Interviewer: Which surface of the target does the binder cover?

Designer: It covers a patch of helices, loops and strands on a bacterial DUF6879 domain-containing protein, where aromatic side chains lie alongside acidic ones. All structures and binding outcomes here are computed predictions, not measurements.

Interviewer: The target sequence is: MNRLQNTSNIINHLQYYSGASRFFSKFGDAWNAVKGQVLKLETRQYYREPGNPSFEALEAGDFYKALQILPEARSEDVDLYQSLSRRNVDFIRCRPIVKPITDYLRWELECYRFNASYGERIYFLERSSIFDELALHDFMVFDRCMAFVHDYDETGEIRGGWMTTEKSDIDTLLMLFSIIKADAVCYLNYPLE

The starting 63-residue minibinder is: SAVEVLASYFFRPVFNSGILKKRAKELLRSGKLSEEDARLVKRMFKIFFGVDFDDVEEAERRR

This is the structural model for those sequences.
Amino acid sequence: MNRLQNTSNIINHLQYYSGASRFFSKFGDAWNAVKGQVLKLETRQYYREPGNPSFEALEAGDFYKALQILPEARSEDVDLYQSLSRRNVDFIRCRPIVKPITDYLRWELECYRFNASYGERIYFLERSSIFDELALHDFMVFDRCMAFVHDYDETGEIRGGWMTTEKSDIDTLLMLFSIIKADAVCYLNYPLE
Amino acid sequence: SAVEVLASYFFRPVFNSGILKKRAKELLRSGKLSEEDARLVKRMFKIFFGVDFDDVEEAERRR
């Protein structure tokens, strides 16, 4: 477990689960049952993606190859977004940005353009000190029904996390997301400089 | 483990579900997964792609 100095009260009373596989069936159930919205807060500037050939090309310093590979890796994602669209589910993402933007973020922008073209709503904001003061974790919220809080290690790799169906926990995450989103703009309108 | 790497794709910034689908098929076809891990990977496949892996394999044999 990542020991954050000022984590939200939510994780202090939840059981920690090591590894991503402990969440997968619950995540799948939430994804297929969602009726209104999926919210995703990303808090980090870098995430490791071992096994993704595009990411591996990026890490090897071949930015051009990394971008060339992206379209082939994304073909099946269309079906996931179309499933949400058929059910009238909004997928909303907030991401804090630190300038100057890195090659990693430039690579992610192409991924985000693909997502947005299939209906994901993506918002950027300047990363403020509040993210550190509150020790905010990445999280996802499905309707008012299920939430996942992600534990990324210092290298940007998923280590495990927490999950909850408790209404008070979910309402707290919804409030945090709303506060963050109020300072954000559509990613297309965010100045990259 | 291979199963943990596979599961991690859904918690990444971008799903890349085509990579997940291909790797799930490779793992299941390898015959190297334990029965428990194979069941988990098949559940992942069904939940996210809406079809049974065994049905996909049957359809591909007909082609």

Is binding impaired by the binder mutation p.Glu4Gln?

Designer: Yes, predicted binding is severely impaired. Glu4, in the binder's first helix, rests against target Gly19 and Ser21, hydrogen-bonding to Ser21 and the backbone of Ala20 and Ser21. The mutant cannot be placed reliably. Glutamine is similar in size but neutral, so this site probably favors a carboxylate as its acceptor.

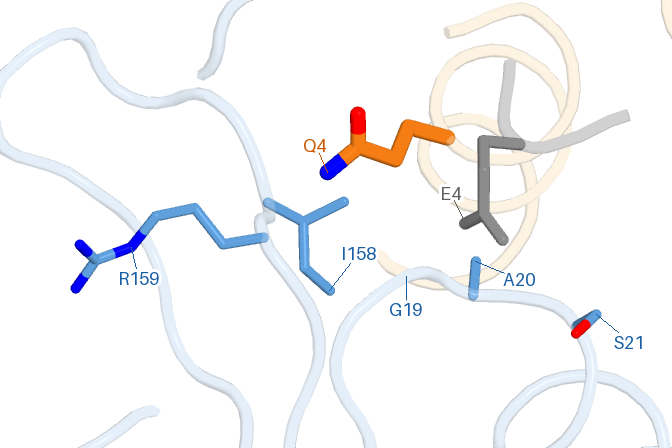
The p.Glu4Gln site, with the old side chain gray, the new one orange, and target residues including Gly19, Ala20 and Ser21 blue. In every panel, a dashed line is a polar contact in that particular model; a bond that most other predictions lack is treated as absent in the text.

Interviewer: Is p.Ile47Gln an improvement over the starting design?

Designer: No, it's predicted to be a big step backward. Ile47, in the binder's third helix, lies against target Ser25 and Gly28, and with glutamine no dependable pose emerges. A polar amide seems a poor match for that helix face.

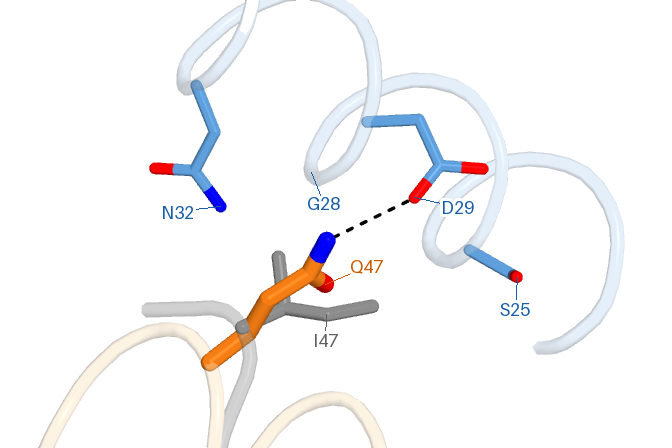
The p.Ile47Gln site with target Ser25, Gly28, Asp29 and Asn32.

Interviewer: Does p.Phe49His outperform the starting design?

Designer: Yes, it outperforms in the prediction and is carried forward. Phe49, in the binder's third helix, has no stable target contact, while histidine grazes target Asp79. Elsewhere, binder Phe11 trades target Ala20 for Phe24, binder Pro13 gains target Glu108, and binder Arg43 hydrogen-bonds to the backbone of target Ser25. A polar ring may suit the acidic neighbor, though the benefit could be indirect.

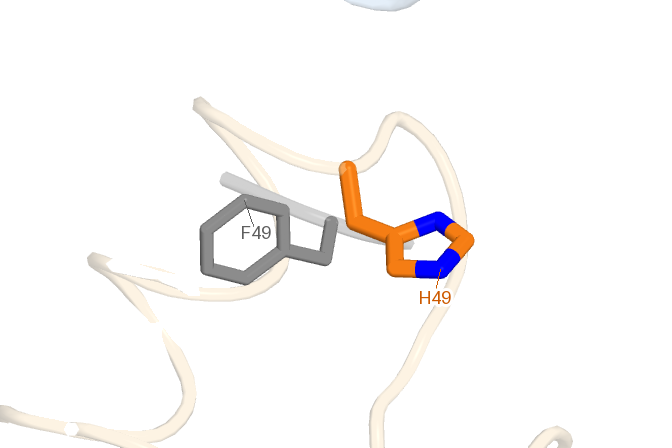
The p.Phe49His site, with no target residue near enough to draw.

Interviewer: Does p.Phe11Tyr with p.Asn16Gln show enhanced affinity over the best design so far?

Designer: No, predicted affinity is diminished. The binder's first-helix Phe11 nestles among target Phe23, Phe24, Phe27, His150 and Ile158, and its loop residue Asn16 makes a backbone hydrogen bond to target Asp77. The mutant docks differently, with its Tyr11 on target Ile10, Asp169 and Thr172 and its Gln16 disengaged. The largely nonpolar pocket may reject a hydroxyl, but either mutation could be responsible.

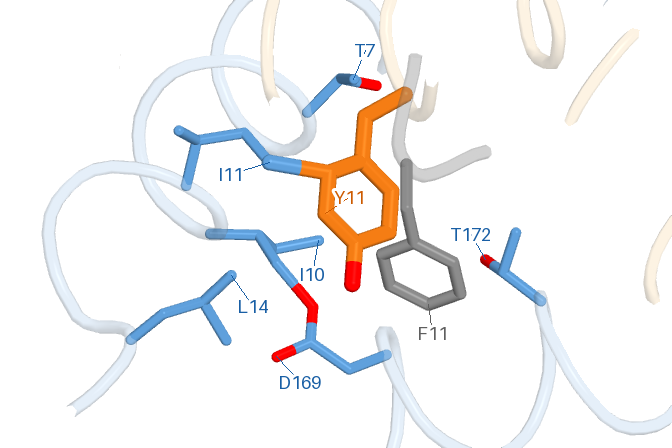
The p.Phe11Tyr site, with the old binder laid onto the new pose, near target Ile10, Asp169 and Thr172.

Interviewer: Take p.Ser17Gly with p.Ile47Val: good idea or bad idea for binding?

Designer: Good idea; predicted affinity rises, and both are kept. At the start of the binder's second helix, Gly17 gives up serine's packing on target Glu76 and Asp77 and its side-chain hydrogen bond, but retains the backbone bond to Asp77. Binder Val47 touches target Phe24, Gly28 and Trp31, as isoleucine does by this stage. Binder Asn16 loses its bond, while binder Phe48 gains packing on target Asp77 and a backbone hydrogen bond with Leu80. Smaller side chains may let the third helix settle closer, although neither mutation can be credited alone.

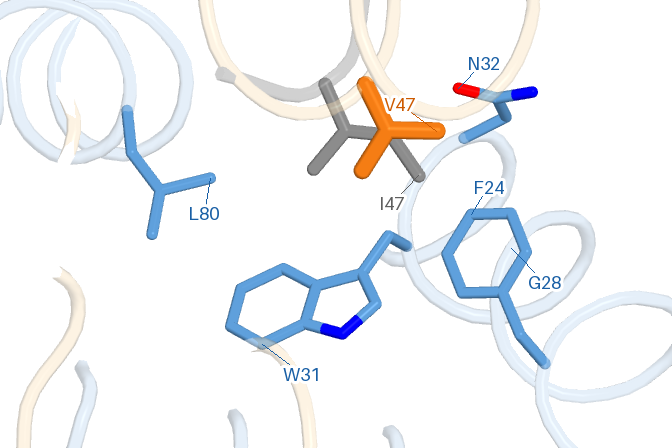
The p.Ile47Val site with target Phe24, Gly28 and Trp31.

Interviewer: Is the p.Val14Met mutant predicted to bind more strongly?

Designer: No, it appears comparable, so valine stays. This binder loop position keeps target Cys111 and Tyr112 and exchanges Arg74 for Glu108, while binder Asn16 regains its bond to target Asp77. Extra length seems merely to redistribute contacts.

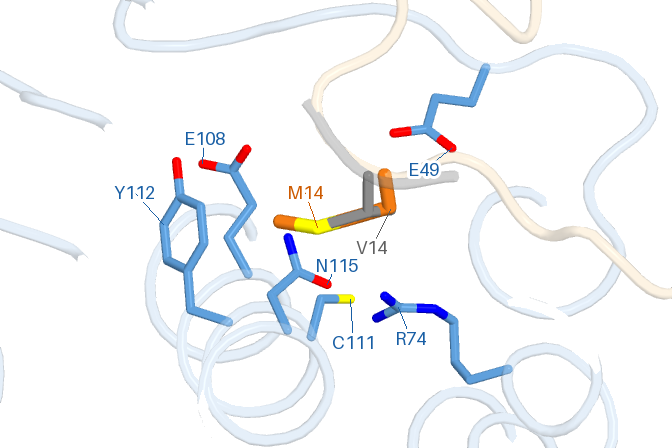
The p.Val14Met site with target Arg74, Glu108, Cys111 and Tyr112.

Interviewer: Is binding impaired by p.Glu4Asp with p.Tyr9Glu?

Designer: Yes, it's predicted to be impaired. The binder adopts another pose, in which Asp4 lacks glutamate's hydrogen bonds and only brushes target Ser168. In the same binder helix, Tyr9 bonds to the backbone of target Gly51, whereas its replacement finds no lasting partner. Aspartate may be too short, or the new charge unwelcome near target Glu49; the pair leaves that open.

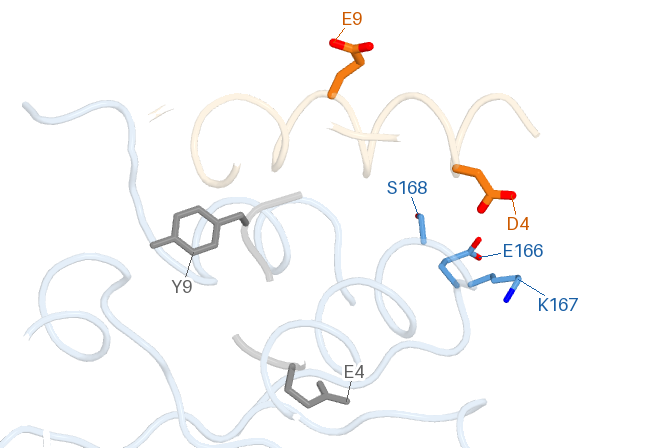
The p.Glu4Asp and p.Tyr9Glu sites, with the old binder laid onto the new pose, and target Glu166, Lys167 and Ser168.

Interviewer: Is p.Phe10Leu an improvement over the best design so far?

Designer: No, it's a large predicted setback. In the binder's first helix, both side chains meet target Phe24 and Phe27. Binder Phe48 loses target Asp77 and binder Ile19 gains target Ala73, which hardly explains such a drop. Perhaps leucine cannot reproduce the fit between aromatic rings.

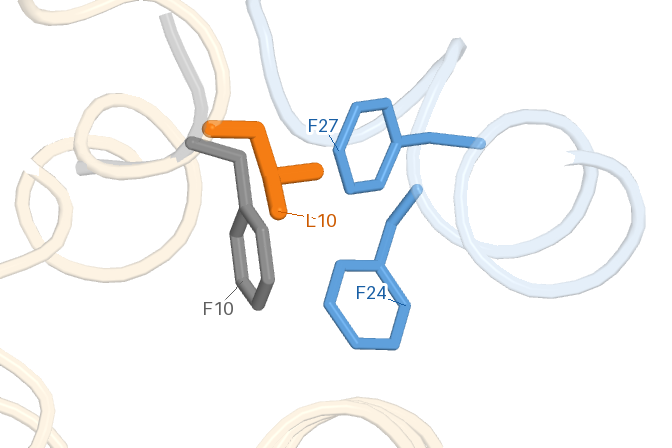
The p.Phe10Leu site with target Phe24 and Phe27.

Interviewer: Does p.Val14Ser with p.Arg43Lys outperform the best design so far?

Designer: Yes, it's predicted to outperform, and both are carried forward. Binder Ser14 only skims target Glu49, Arg74, Cys111 and Asn115, giving up valine's firmer packing. In the binder's third helix, Lys43 preserves arginine's salt bridge to target Asp29 and hydrogen bond to the Ser25 backbone, but leans on Phe24 and Gly28 instead of Ser25. Lysine may fit that helix better, or serine may suit its partly polar surroundings.

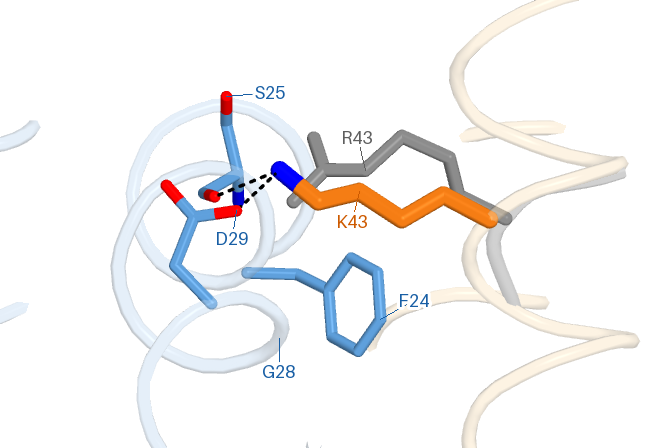
The p.Arg43Lys site with target Phe24, Ser25, Gly28 and Asp29.

Interviewer: Does p.Phe10Met with p.Phe48Lys enhance affinity?

Designer: No, computed affinity is greatly diminished, and the binder has no convincing placement. The pair removes the ring facing target Phe24 and Phe27 and the third-helix ring against target Asp77 and Leu80. Flexible chains, one of them charged, probably replace those broad surfaces poorly.

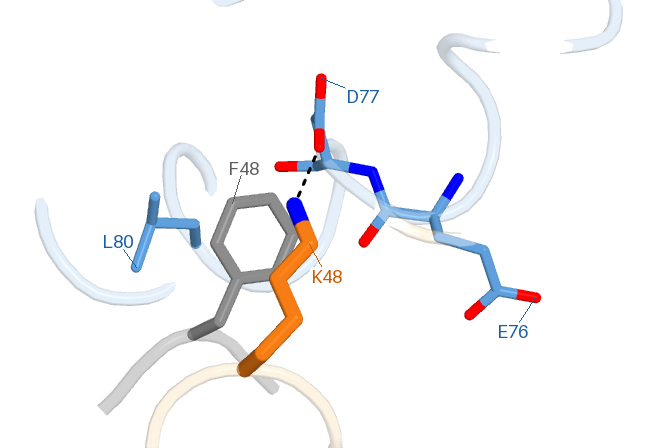
The p.Phe48Lys site with target Glu76, Asp77 and Leu80.

Interviewer: And p.Phe10Met with p.Arg12Gln: good idea or bad?

Designer: Bad idea; predicted binding drops sharply. Binder Met10 reaches target Phe24 but loses Phe27. In the binder's loop, Gln12 keeps arginine's contact with target Glu49 and bond to the Pro50 backbone, but lacks its positive charge. Losing the ring fits the leucine result, though weaker attraction to Glu49 may contribute.

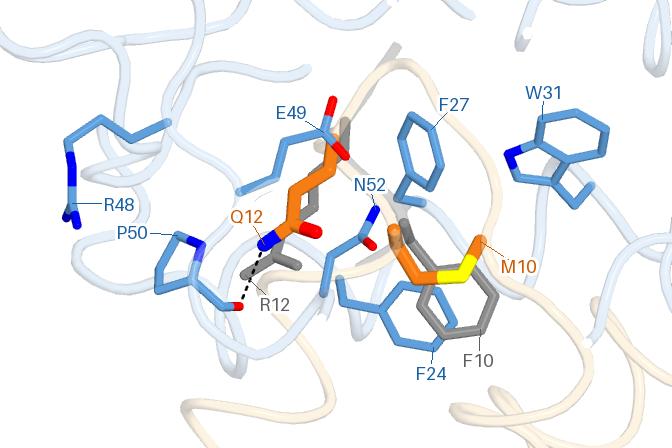
The p.Arg12Gln and p.Phe10Met sites with target Phe24, Phe27, Glu49 and Pro50.

Interviewer: Is the mutant with p.Ile19Phe and p.Lys43Val predicted to bind more strongly?

Designer: No, it appears to bind far more weakly. Ile19, in the binder's second helix, touches target Pro53, whereas phenylalanine makes no consistent contact. Binder Val43 keeps only target Phe24, losing Gly28, the Ser25 hydrogen bond and the Asp29 salt bridge. A short nonpolar side chain cannot supply those bonds, but either position could account for the decline.

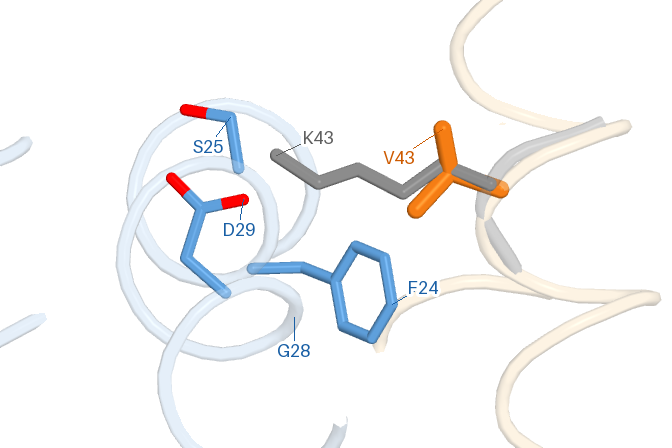
The p.Lys43Val site with target Phe24, Ser25, Gly28 and Asp29.

Interviewer: Is binding impaired by p.Ala7Tyr with p.Phe48Tyr?

Designer: Yes, heavily, according to the prediction. The binder's first-helix Ala7 sits against target Ala20 and Ser21, and tyrosine extends to Phe24 and Ser25 too. Binder Tyr48 keeps packing against target Leu80 and hydrogen-bonds to Asp77, but loses the backbone bond. The pose shifts, separating binder Phe10 from target Phe27 and binder Phe11 from target Phe23. Added bulk at either site may pry the aromatic cluster apart.

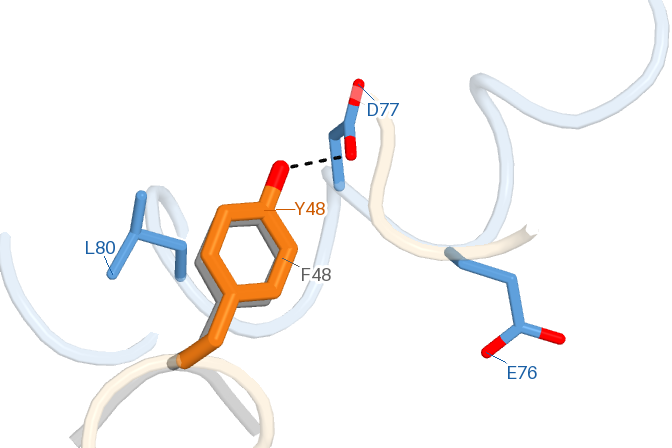
The p.Phe48Tyr site with target Glu76, Asp77 and Leu80.

Interviewer: Is p.Phe15Ala with p.Ile19Ala an improvement?

Designer: No, it's a major step backward in predicted binding. The binder's loop residue Phe15 lies against target Leu80, Tyr81 and Phe91, with a backbone bond to Arg74, while binder Ile19 covers target Pro53. With both trimmed to methyl groups, no trustworthy pose remains, plausibly because too much nonpolar packing disappears.

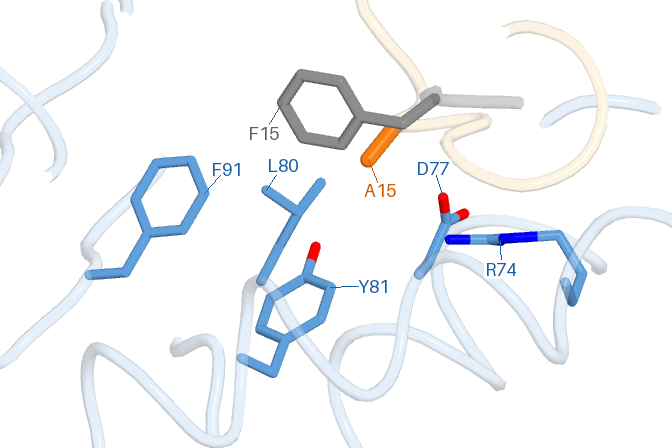
The p.Phe15Ala site with target Arg74, Leu80, Tyr81 and Phe91.

Interviewer: Does p.Glu4Ile outperform the best design so far?

Designer: No, it's predicted to underperform badly, and its placement is uncertain. Isoleucine's side chain cannot make glutamate's hydrogen bonds to target Ala20 and Ser21. Together with the glutamine result, that suggests a need for a charged acceptor.

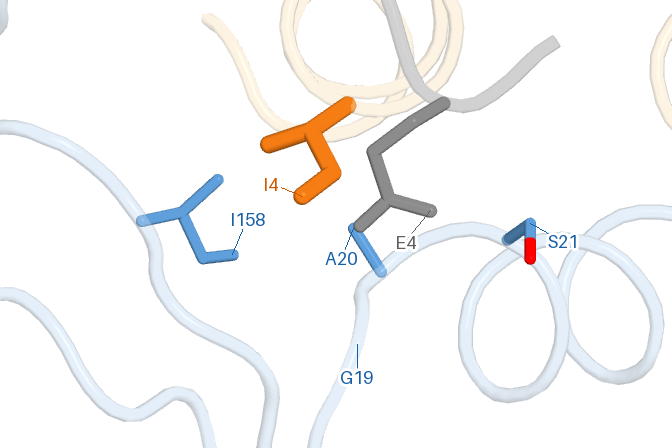
The p.Glu4Ile site with target Gly19, Ala20, Ser21 and Ile158.

Interviewer: Which design comes out best overall?

Designer: The one combining p.Val14Ser, p.Ser17Gly, p.Arg43Lys, p.Ile47Val and p.Phe49His. It is predicted to bind far better than the start, with a confidently modelled interface in which binder His49 hydrogen-bonds to target Asp79.

Its sequence is: SAVEVLASYFFRPSFNGGILKKRAKELLRSGKLSEEDARLVKKMFKVFHGVDFDDVEEAERRR

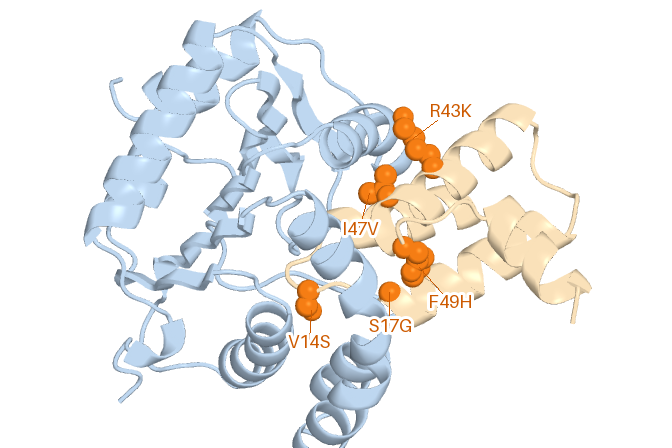
The whole final complex, with the target pale blue, the binder pale orange, and side chains that differ from the start as orange spheres.

Interviewer: What does this target want from a binder?

Designer: The predictions favor an aromatic center: binder Phe10 and Phe11 against target Phe24 and Phe27, and binder Phe15 and Phe48 around target Leu80. Around it, they favor binder Glu4 bonding to target Ala20 and Ser21, binder Lys43 pairing with target Asp29, and binder His49 beside target Asp79. Small residues suit binder positions 7, 14 and 17, and aliphatic ones suit 19 and 47.

Single mutants argue most directly against removing the binder's carboxylate at 4, replacing its ring at 10, or putting a polar amide at 47. Paired mutants suggest, less firmly, avoiding tyrosine at 7, 11 or 48, alanine at 15 and 19, and loss of positive charge at 12 or 43.